The starting design was a 65-residue minibinder that laid its first helix across a largely nonpolar surface of thiamine diphosphokinase from Bacillota, supported by a second helix, a strand and adjoining loops.

Target sequence: MGVCYIFGSGAYGGEWPAAFEEDDLIIAADGGYAALEAHGQQPHLLVGDFDSLGYVPPHPRILRHPVEKDDTDTALALEQGWERGYRVFHLYGCLGGRLDHTLGNLQLLTNLARRGGLGVLVGAEMTAATLCHGQLTFPAGCRGSLSVFAAGGVAEGVTIRGLQYPLEGGRLTGGETLGVSNAFLGEQAAVSVDRGCLLVVWASQSVLPVWSGLDSHQAIP

Starting design: MKEKDYSKVWMEGEDLHFDGKGEFAPLFAVLARLAKNSKSLDKKEKKEQVKELQEFADKFYEKYN

The predicted pose of the binder on its target:
């Protein structure tokens, strides 16, 4: 199954997908079209009102919406990918910048995860994902910080392996205000949860973790 | 009456402090971490961004609560 890539109108600091595969979906959200154009990449879909660009891109698949719904460009793009059967989403230009947009995008990750998908917000310095089922596996060679927070309540069966402070079957609550500050050791690492959701934030790497395992309630044979 | 949800974030020197309660507190902790870890902001700019984040949190919780 391919990945749905969403490129937003926020800031870019050099981060970009290493490669696209044949069955990936590429969506430009509003001003994100400019970033794709600068990288010589054409999107499959464009979503937004395009007022920020000053022109309507010459693209055959444009989904325009009213200007008064500016905070929904990323959500509309996610829904387009979801309706097409995508469950893994990588979002660029959607982390940082305006606080209300960033907060909304973090909430979209949690909503997506509760529906049985996975969204990853990729920034130049930090990357974030919400994990409600299964495991994120980081390849060897990752460096820097990783923090884990309980998202929206209590997370149970939390397992952290290959990091400075491991955890086996632990419990995290919303009362842990800054979460557990952890670090990569250069080994393969993993974070998983049995019940509840985790907001995982890590120093941006050249590769993204691999998501495995789905909740039996949302798995299709 | 239940205690209301909140998020408080502030800088003391270069140190980031966060205290919060409720389902949105982790989101504000992430926002604070993004500001703290920024390589493009100097110390004064980080303090201003964290103050701006606190003002945003105050407005958010006025509507949420």
């Amino acid at each position: 199954m391919g990945v749905c890539y969403i490129f937003g109108s926020g800031a870019y600091g050099g981060e970009w997908p290493a490669a696209f595969e044949e069955d990936d979906l590429i969506i430009a959200a509003d001003g994100g079209y400019a970033a794709l154009e600068a990288h010589g990449q054409q999107p499959h879909l464009l979503v937004g009102d395009f007022d920020s660009l000053g022109y309507v891109p010459p693209h055959p698949r444009i989904l325009r919406h009213p200007v008064e719904k500016d905070d929904t460009d990323t959500a509309l793009a996610l829904e387009q990918g979801w309706e097409r059967g995508y469950r893994v989403f990588h979002l660029y230009g959607c982390l940082g910048g305006r606080l209300d947009h960033t907060l909304g995008n973090l909430q979209l990750l949690t909503n997506l995860a509760r529906r049985g998908g996975l969204g990853v917000l990729v920034g130049a310095e930090m990357t974030a994902a919400t994990l409600c089922h299964g495991q994120l596996t980081f390849p060897a060679g990752c460096r820097g910080s990783l923090s884990v927070f309980a998202a929206g309540g209590v997370a149970e069966g939390v397992t952290i392996r290959g990091l400075q402070y491991p955890l086996e079957g632990g419990r995290l609550t919303g009362g842990e205000t800054l979460g557990v500050s952890n670090a990569f050791l250069g080994e393969q690492a993993a974070v998983s949860v049995d019940r509840g959701c985790l907001l995982v934030v890590w120093a941006s790497q050249s590769v993204l973790p691999v998501w495995s395992g789905l909740d039996s309630h949302q798995a299709i044979p | 009456m239940k205690e209301k949800d909140y998020s408080k974030v502030w800088m003391e020197g270069e140190d980031l402090h966060f205290d919060g309660k409720g389902e949105f507190a982790p989101l504000f902790a992430v926002l604070a971490r993004l500001a703290k870890n920024s390589k493009s902001l100097d110390k004064k700019e980080k303090k201003e961004q964290v103050k701006e984040l606190q003002e945003f949190a105050d407005k958010f919780y006025e509507k949420y609560n």

Along the binder's first helix, Leu27, Phe28 and Leu31 gathered around target Leu103, while Pro26, Ala29 and Val30 rested on the target's strands and Leu34 reached target Leu95 and Met126. The second helix covered target Leu99, Asp100 and Leu103. All structures and binding effects described here were computed, and none was tested by experiment. Each trial altered the best design so far, called the incumbent, and was judged against it.

The first trial, N37M/S38N, changed two binder residues at the end of the first helix. Both grazed target Glu125, and Asn37 also brushed target Met126. The pair was expected to lower affinity sharply. The variant could not be placed reliably on the target, a result that such light contacts did not explain.

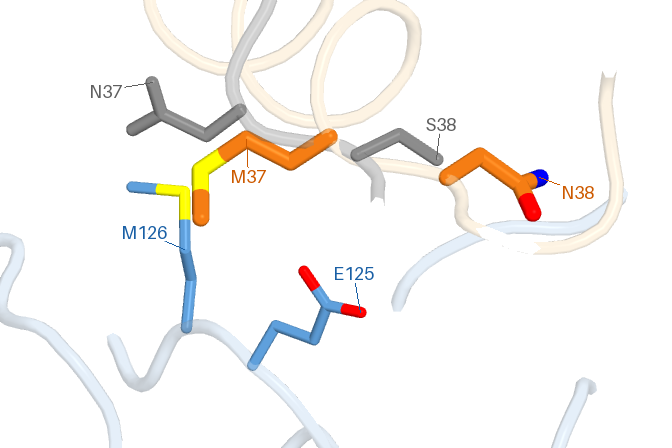
N37M/S38N near target Glu125 and Met126, with old side chains in gray, new ones in orange and target residues in blue. Dashes in these pictures mark polar contacts in a single prediction; the text counts only contacts that most of the models share.

L27H/L53S replaced a leucine in each binder helix. Leu27 had lain against target Leu103, Leu106 and Gln107, and Leu53 against target Leu99. Together, the substitutions severely impaired predicted binding and left no well-defined complex. Polar side chains probably suited this leucine-rich surface poorly, although their separate effects were unresolved.

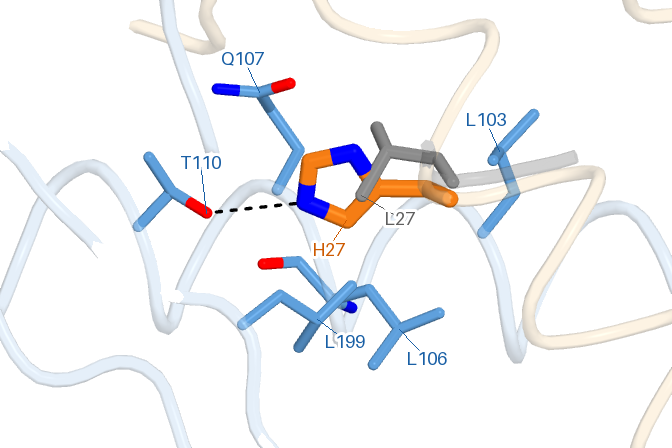
L27H among target Leu103, Leu106, Gln107, Thr110 and Leu199.

F18H altered the binder's second strand, where Phe18 rested on Thr177 and Leu178 of a target loop. The variant was predicted to bind far more weakly than the incumbent, and its position was uncertain. Histidine kept a flat ring, but a smaller, more polar one that presumably covered the target leucine less well.

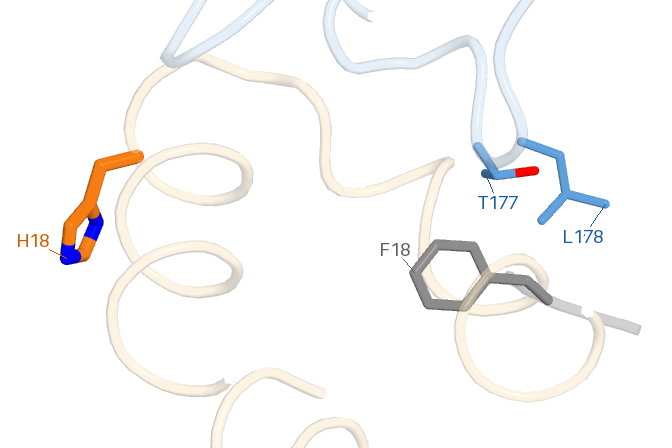
F18H, overlaid on the incumbent's pose, beside target Thr177 and Leu178.

L31K changed the middle of the binder's first helix, where Leu31 met target Thr102, Leu103 and Leu106. Predicted affinity was badly compromised, and no dependable binding mode emerged. Burying lysine here would probably strip water from its charged tip without supplying a countercharge.

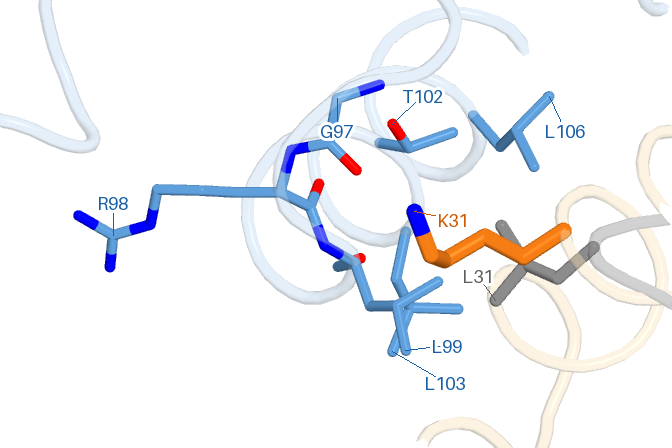
L31K, overlaid on the incumbent's pose, with target Leu99, Thr102, Leu103 and Leu106.

L31H/L34I varied the same binder position along with Leu34, which touched target Leu95 and Met126 one helical turn away. The combination was expected to reduce affinity greatly and yielded no credible arrangement. Given the lysine result, polarity at position 31 was a plausible cause, but this trial did not isolate it.

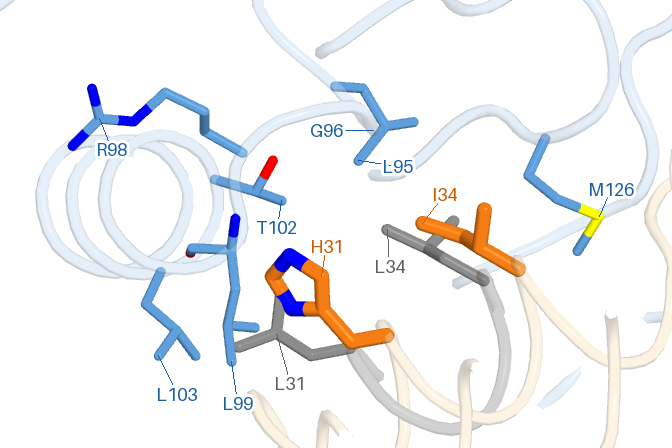
L31H/L34I with target Leu95, Leu99, Thr102, Leu103 and Met126.

F18G removed the binder ring that covered target Thr177 and Leu178. The substitution greatly weakened modeled binding, leaving the binder without a settled placement. Glycine may have loosened the strand, but the histidine and glycine results together suggested a need for a large nonpolar side chain.

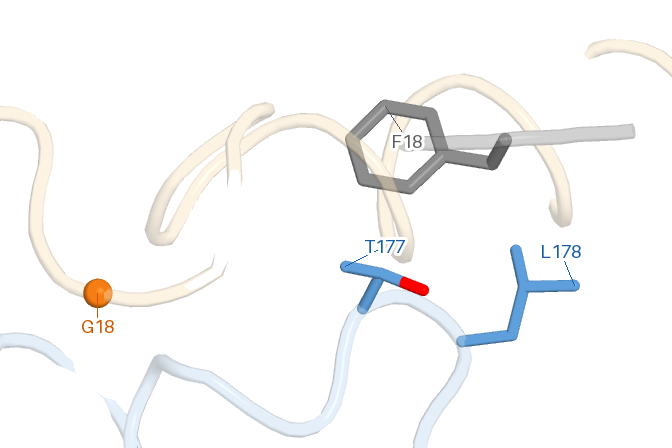
F18G, overlaid on the incumbent's pose, next to target Thr177 and Leu178.

P26M exchanged the proline early in the binder's first helix, which sat against target Ala150. Much weaker binding than the incumbent's was predicted, with no trustworthy complex. The long, flexible methionine may have fitted poorly where a compact ring had been, or the helix may have depended on proline's backbone restraint.

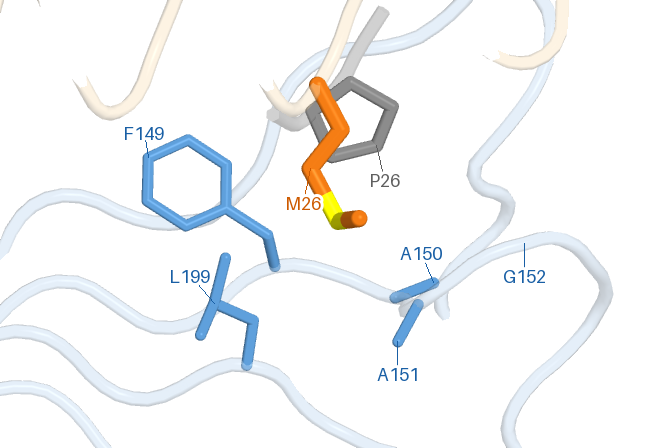
P26M near target Phe149, Ala150, Gly152 and Leu199.

E23T/P26M combined that substitution with a change at binder Glu23, a loop residue touching target Gly152. Computed affinity was again heavily compromised, and the binding geometry was unresolved. Because P26M alone had produced a similar loss, the threonine could be said only to have offered no rescue.

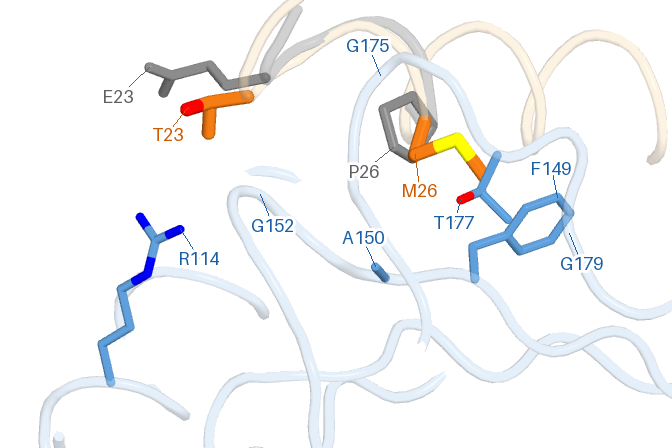
E23T/P26M with target Phe149, Ala150, Gly152, Gly175 and Thr177.

S40H enlarged a binder loop residue that only skimmed target Glu125. It was expected to leave affinity essentially intact. His40 made the same marginal contact, suggesting room to spare at this edge of the interface. The starting design remained the incumbent.

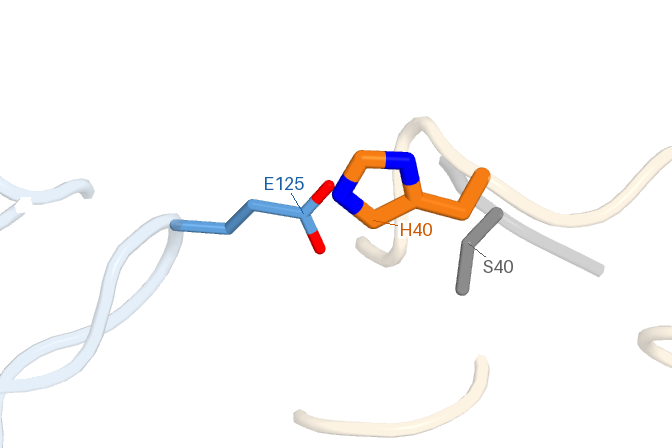
S40H beside target Glu125.

L34I was next made alone, at the binder position facing target Leu95 and Met126. It improved predicted binding and was carried forward. Ile34 kept both partners, while binder Lys39 ceased to pack against target Glu125. The contacts offered no clear explanation, though branching nearer the backbone may have given a closer fit. The result also pointed to histidine as the liability in L31H/L34I.

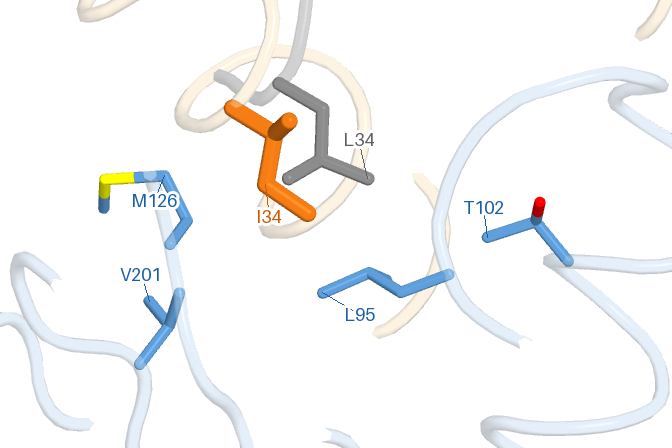
L34I among target Leu95, Thr102, Met126 and Val201.

R33F replaced an arginine on the binder's first helix that made only glancing contact with target Ser147, Val180, Ser181 and Val201. The variant was predicted to bind more strongly than the incumbent and took its place. Phe33 settled against target Met126, Ser145, Leu146, Ser147 and Val201. A rigid, uncharged ring probably covered these strands better than a flexible side chain that favors water.

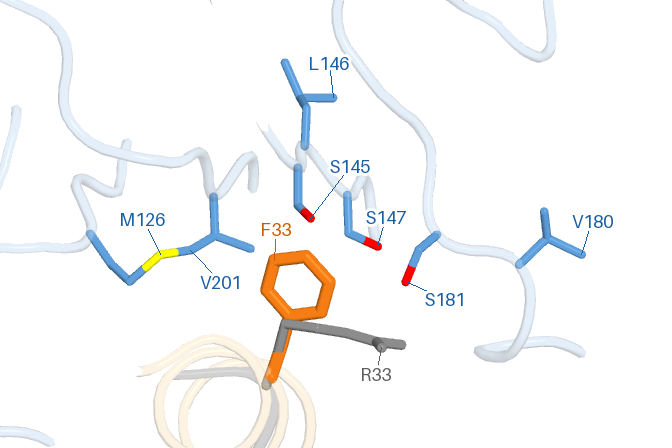
R33F with target Met126, Ser145, Leu146, Ser147 and Val201.

D19E lengthened an acidic residue on the binder's second strand that had no persistent target contact. Predicted affinity was conserved, and the substitution was not retained. Glu19 likewise found no steady partner, and binder Phe18 lost a contact with target Phe149 at no evident cost.

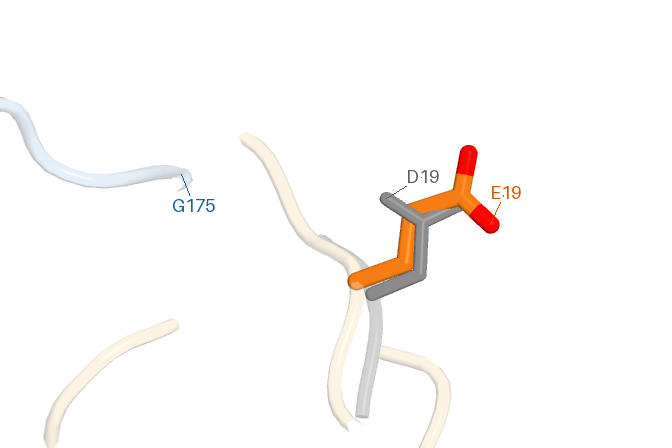
D19E near target Gly175.

D19F/I34V made that same strand position aromatic and shortened binder Ile34, which lay against target Leu95 and Met126. The pair was expected to lower affinity and was set aside. Phe19 reached target Glu176, Val34 kept Met126 but lost Leu95, and binder Phe18 again parted from target Phe149. Either thinner packing at position 34 or a nonpolar ring beside an acidic residue could have contributed.

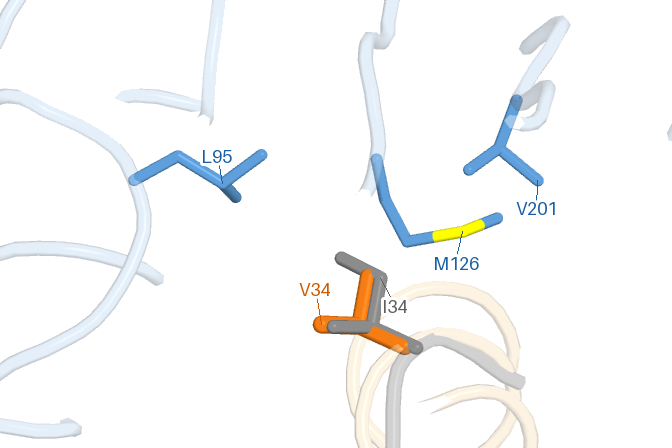
I34V with target Leu95, Met126 and Val201.

A35I/F56I changed both binder helices. Ala35 had no lasting target contact, whereas Phe56 covered target Leu99, Asp100 and Leu103. Introduced together, the substitutions improved modeled binding, and the variant became the incumbent. Ile35 now touched target Leu99, while Ile56 kept Leu99 and Asp100 but gave up Leu103. Elsewhere, binder Glu23 gained packing and a backbone hydrogen bond with target Gly152, and binder Ser40 gained a hydrogen bond to target Glu125. Binder Phe18, Asn37 and Leu53 lost their respective contacts with target Phe149, Ser145 and Leu99. These scattered changes suggested that repacking around Leu99 had reseated the binder, but neither substitution could be credited alone.

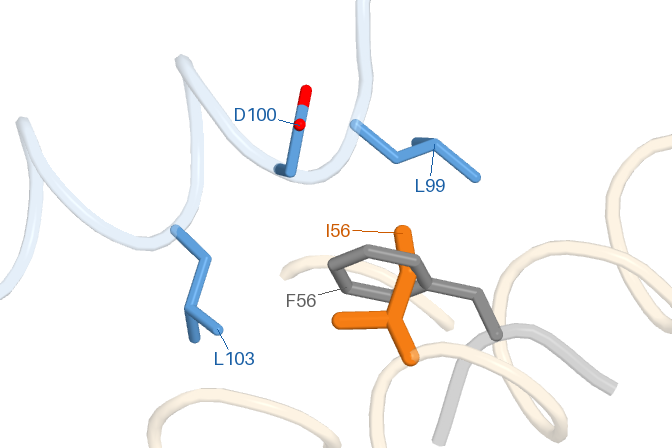
F56I beside target Leu99, Asp100 and Leu103.

L31R/S40H replaced the binder leucine facing target Thr102, Leu103 and Leu106, along with the serine now hydrogen-bonded to target Glu125. The variant was predicted to bind far more weakly than the incumbent and had no reliable orientation. Arginine probably met the same difficulty as lysine and histidine in this nonpolar site. S40H had been neutral earlier, but the serine's new hydrogen bond meant that its removal might also have mattered.

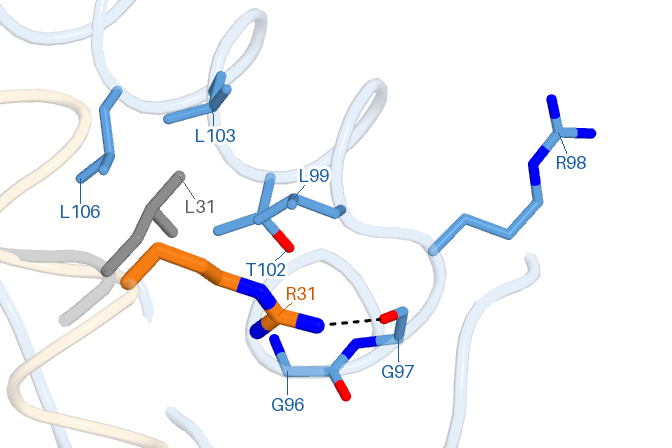
L31R among target Leu99, Thr102, Leu103 and Leu106.

I34V/F60V trimmed binder Ile34, in contact with target Leu95 and Met126, and binder Phe60, which by then only brushed target Gln107 from the second helix. Computed affinity was about the same, so the incumbent stayed. Val34 retained both partners this time, and Val60 grazed target Leu103. Binder Asp19, Phe33 and Asn37 gained contacts, perhaps offsetting those lost by binder Glu23 and Leu27. Valine thus appeared tolerable at position 34, at least in this combination.

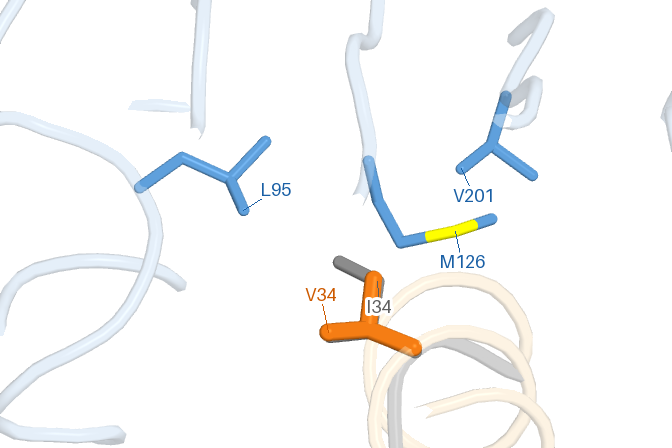
I34V alongside target Leu95, Met126 and Val201.

V30Q altered the binder's first helix where Val30 nestled among target Leu106, Phe149, Leu199 and Val201. It was expected to lower affinity steeply, and no convincing complex was obtained. Glutamine was probably too long for this pocket, whose nonpolar side chains offered its amide no hydrogen-bonding partner.

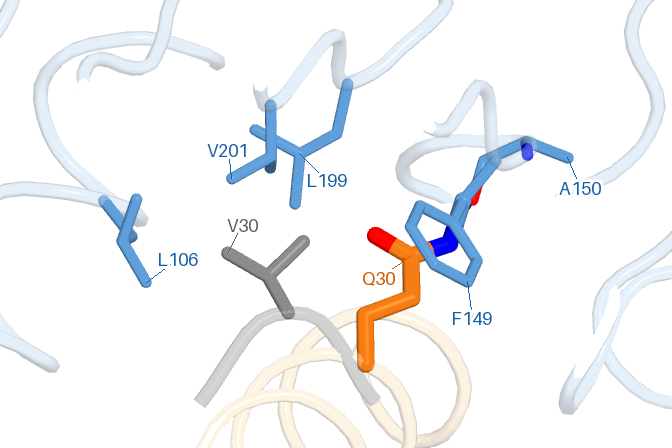
V30Q among target Leu106, Phe149, Leu199 and Val201.

E23D/K39R preserved the charges of two binder loop residues. Glu23 lay against target Gly152 and shared a backbone hydrogen bond with it, while Lys39 had a backbone hydrogen bond to target Glu125. The pair had no appreciable effect on predicted binding and was not kept. Asp23 and Arg39 maintained those interactions, and binder Phe33 regained contact with target Ser145. Bonds made through the backbone presumably depended little on such conservative side-chain changes.

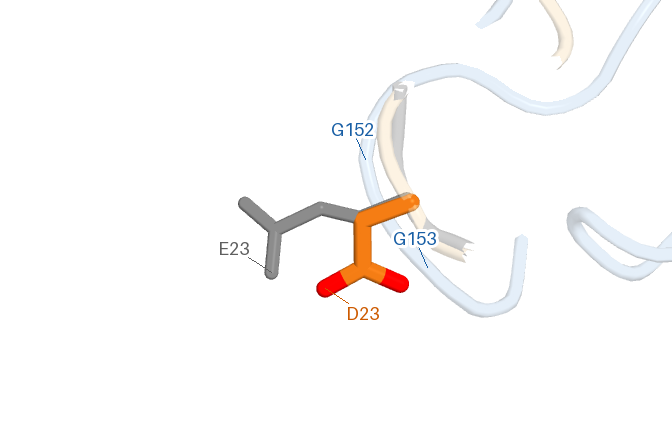
E23D beside target Gly152 and Gly153.

The best design overall carried R33F/L34I/A35I/F56I. It had a confidently modeled interface and was predicted to bind far better than the starting design.

Final design: MKEKDYSKVWMEGEDLHFDGKGEFAPLFAVLAFIIKNSKSLDKKEKKEQVKELQEIADKFYEKYN

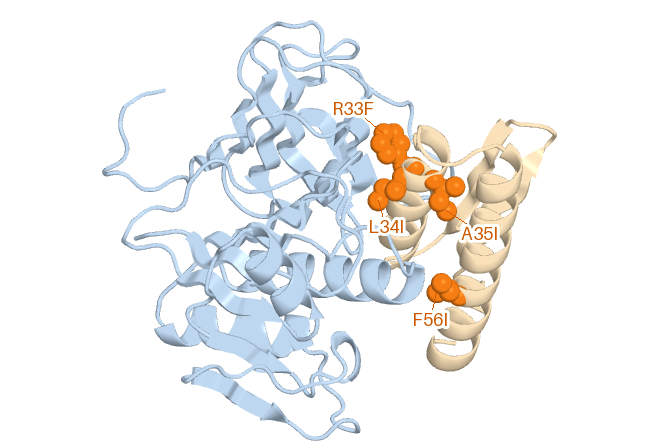
The final complex, with the target in pale blue, the binder in pale orange and the side chains at R33F/L34I/A35I/F56I as orange spheres.

The predictions favored a binder whose first helix presented a continuous nonpolar face. At its center were Val30, in the pocket of target Leu106, Phe149, Leu199 and Val201, and Leu31, against target Thr102, Leu103 and Leu106, with Leu27 alongside. They also favored compact Pro26 over target Ala150, aromatic Phe33 across the target's strands, and branched Ile34 against target Leu95 and Met126. On the flanks, they preferred the large nonpolar ring of binder Phe18 on target Leu178, and binder Ile35 and Ile56 as a pair around target Leu99. The binder's loops supplied hydrogen bonds to target Gly152 and Glu125 and tolerated conservative changes at positions 23 and 39. The changes to avoid were polar or charged side chains at binder positions 30 and 31, a smaller or more polar residue at 18, methionine at 26, and the combinations L27H/L53S and N37M/S38N.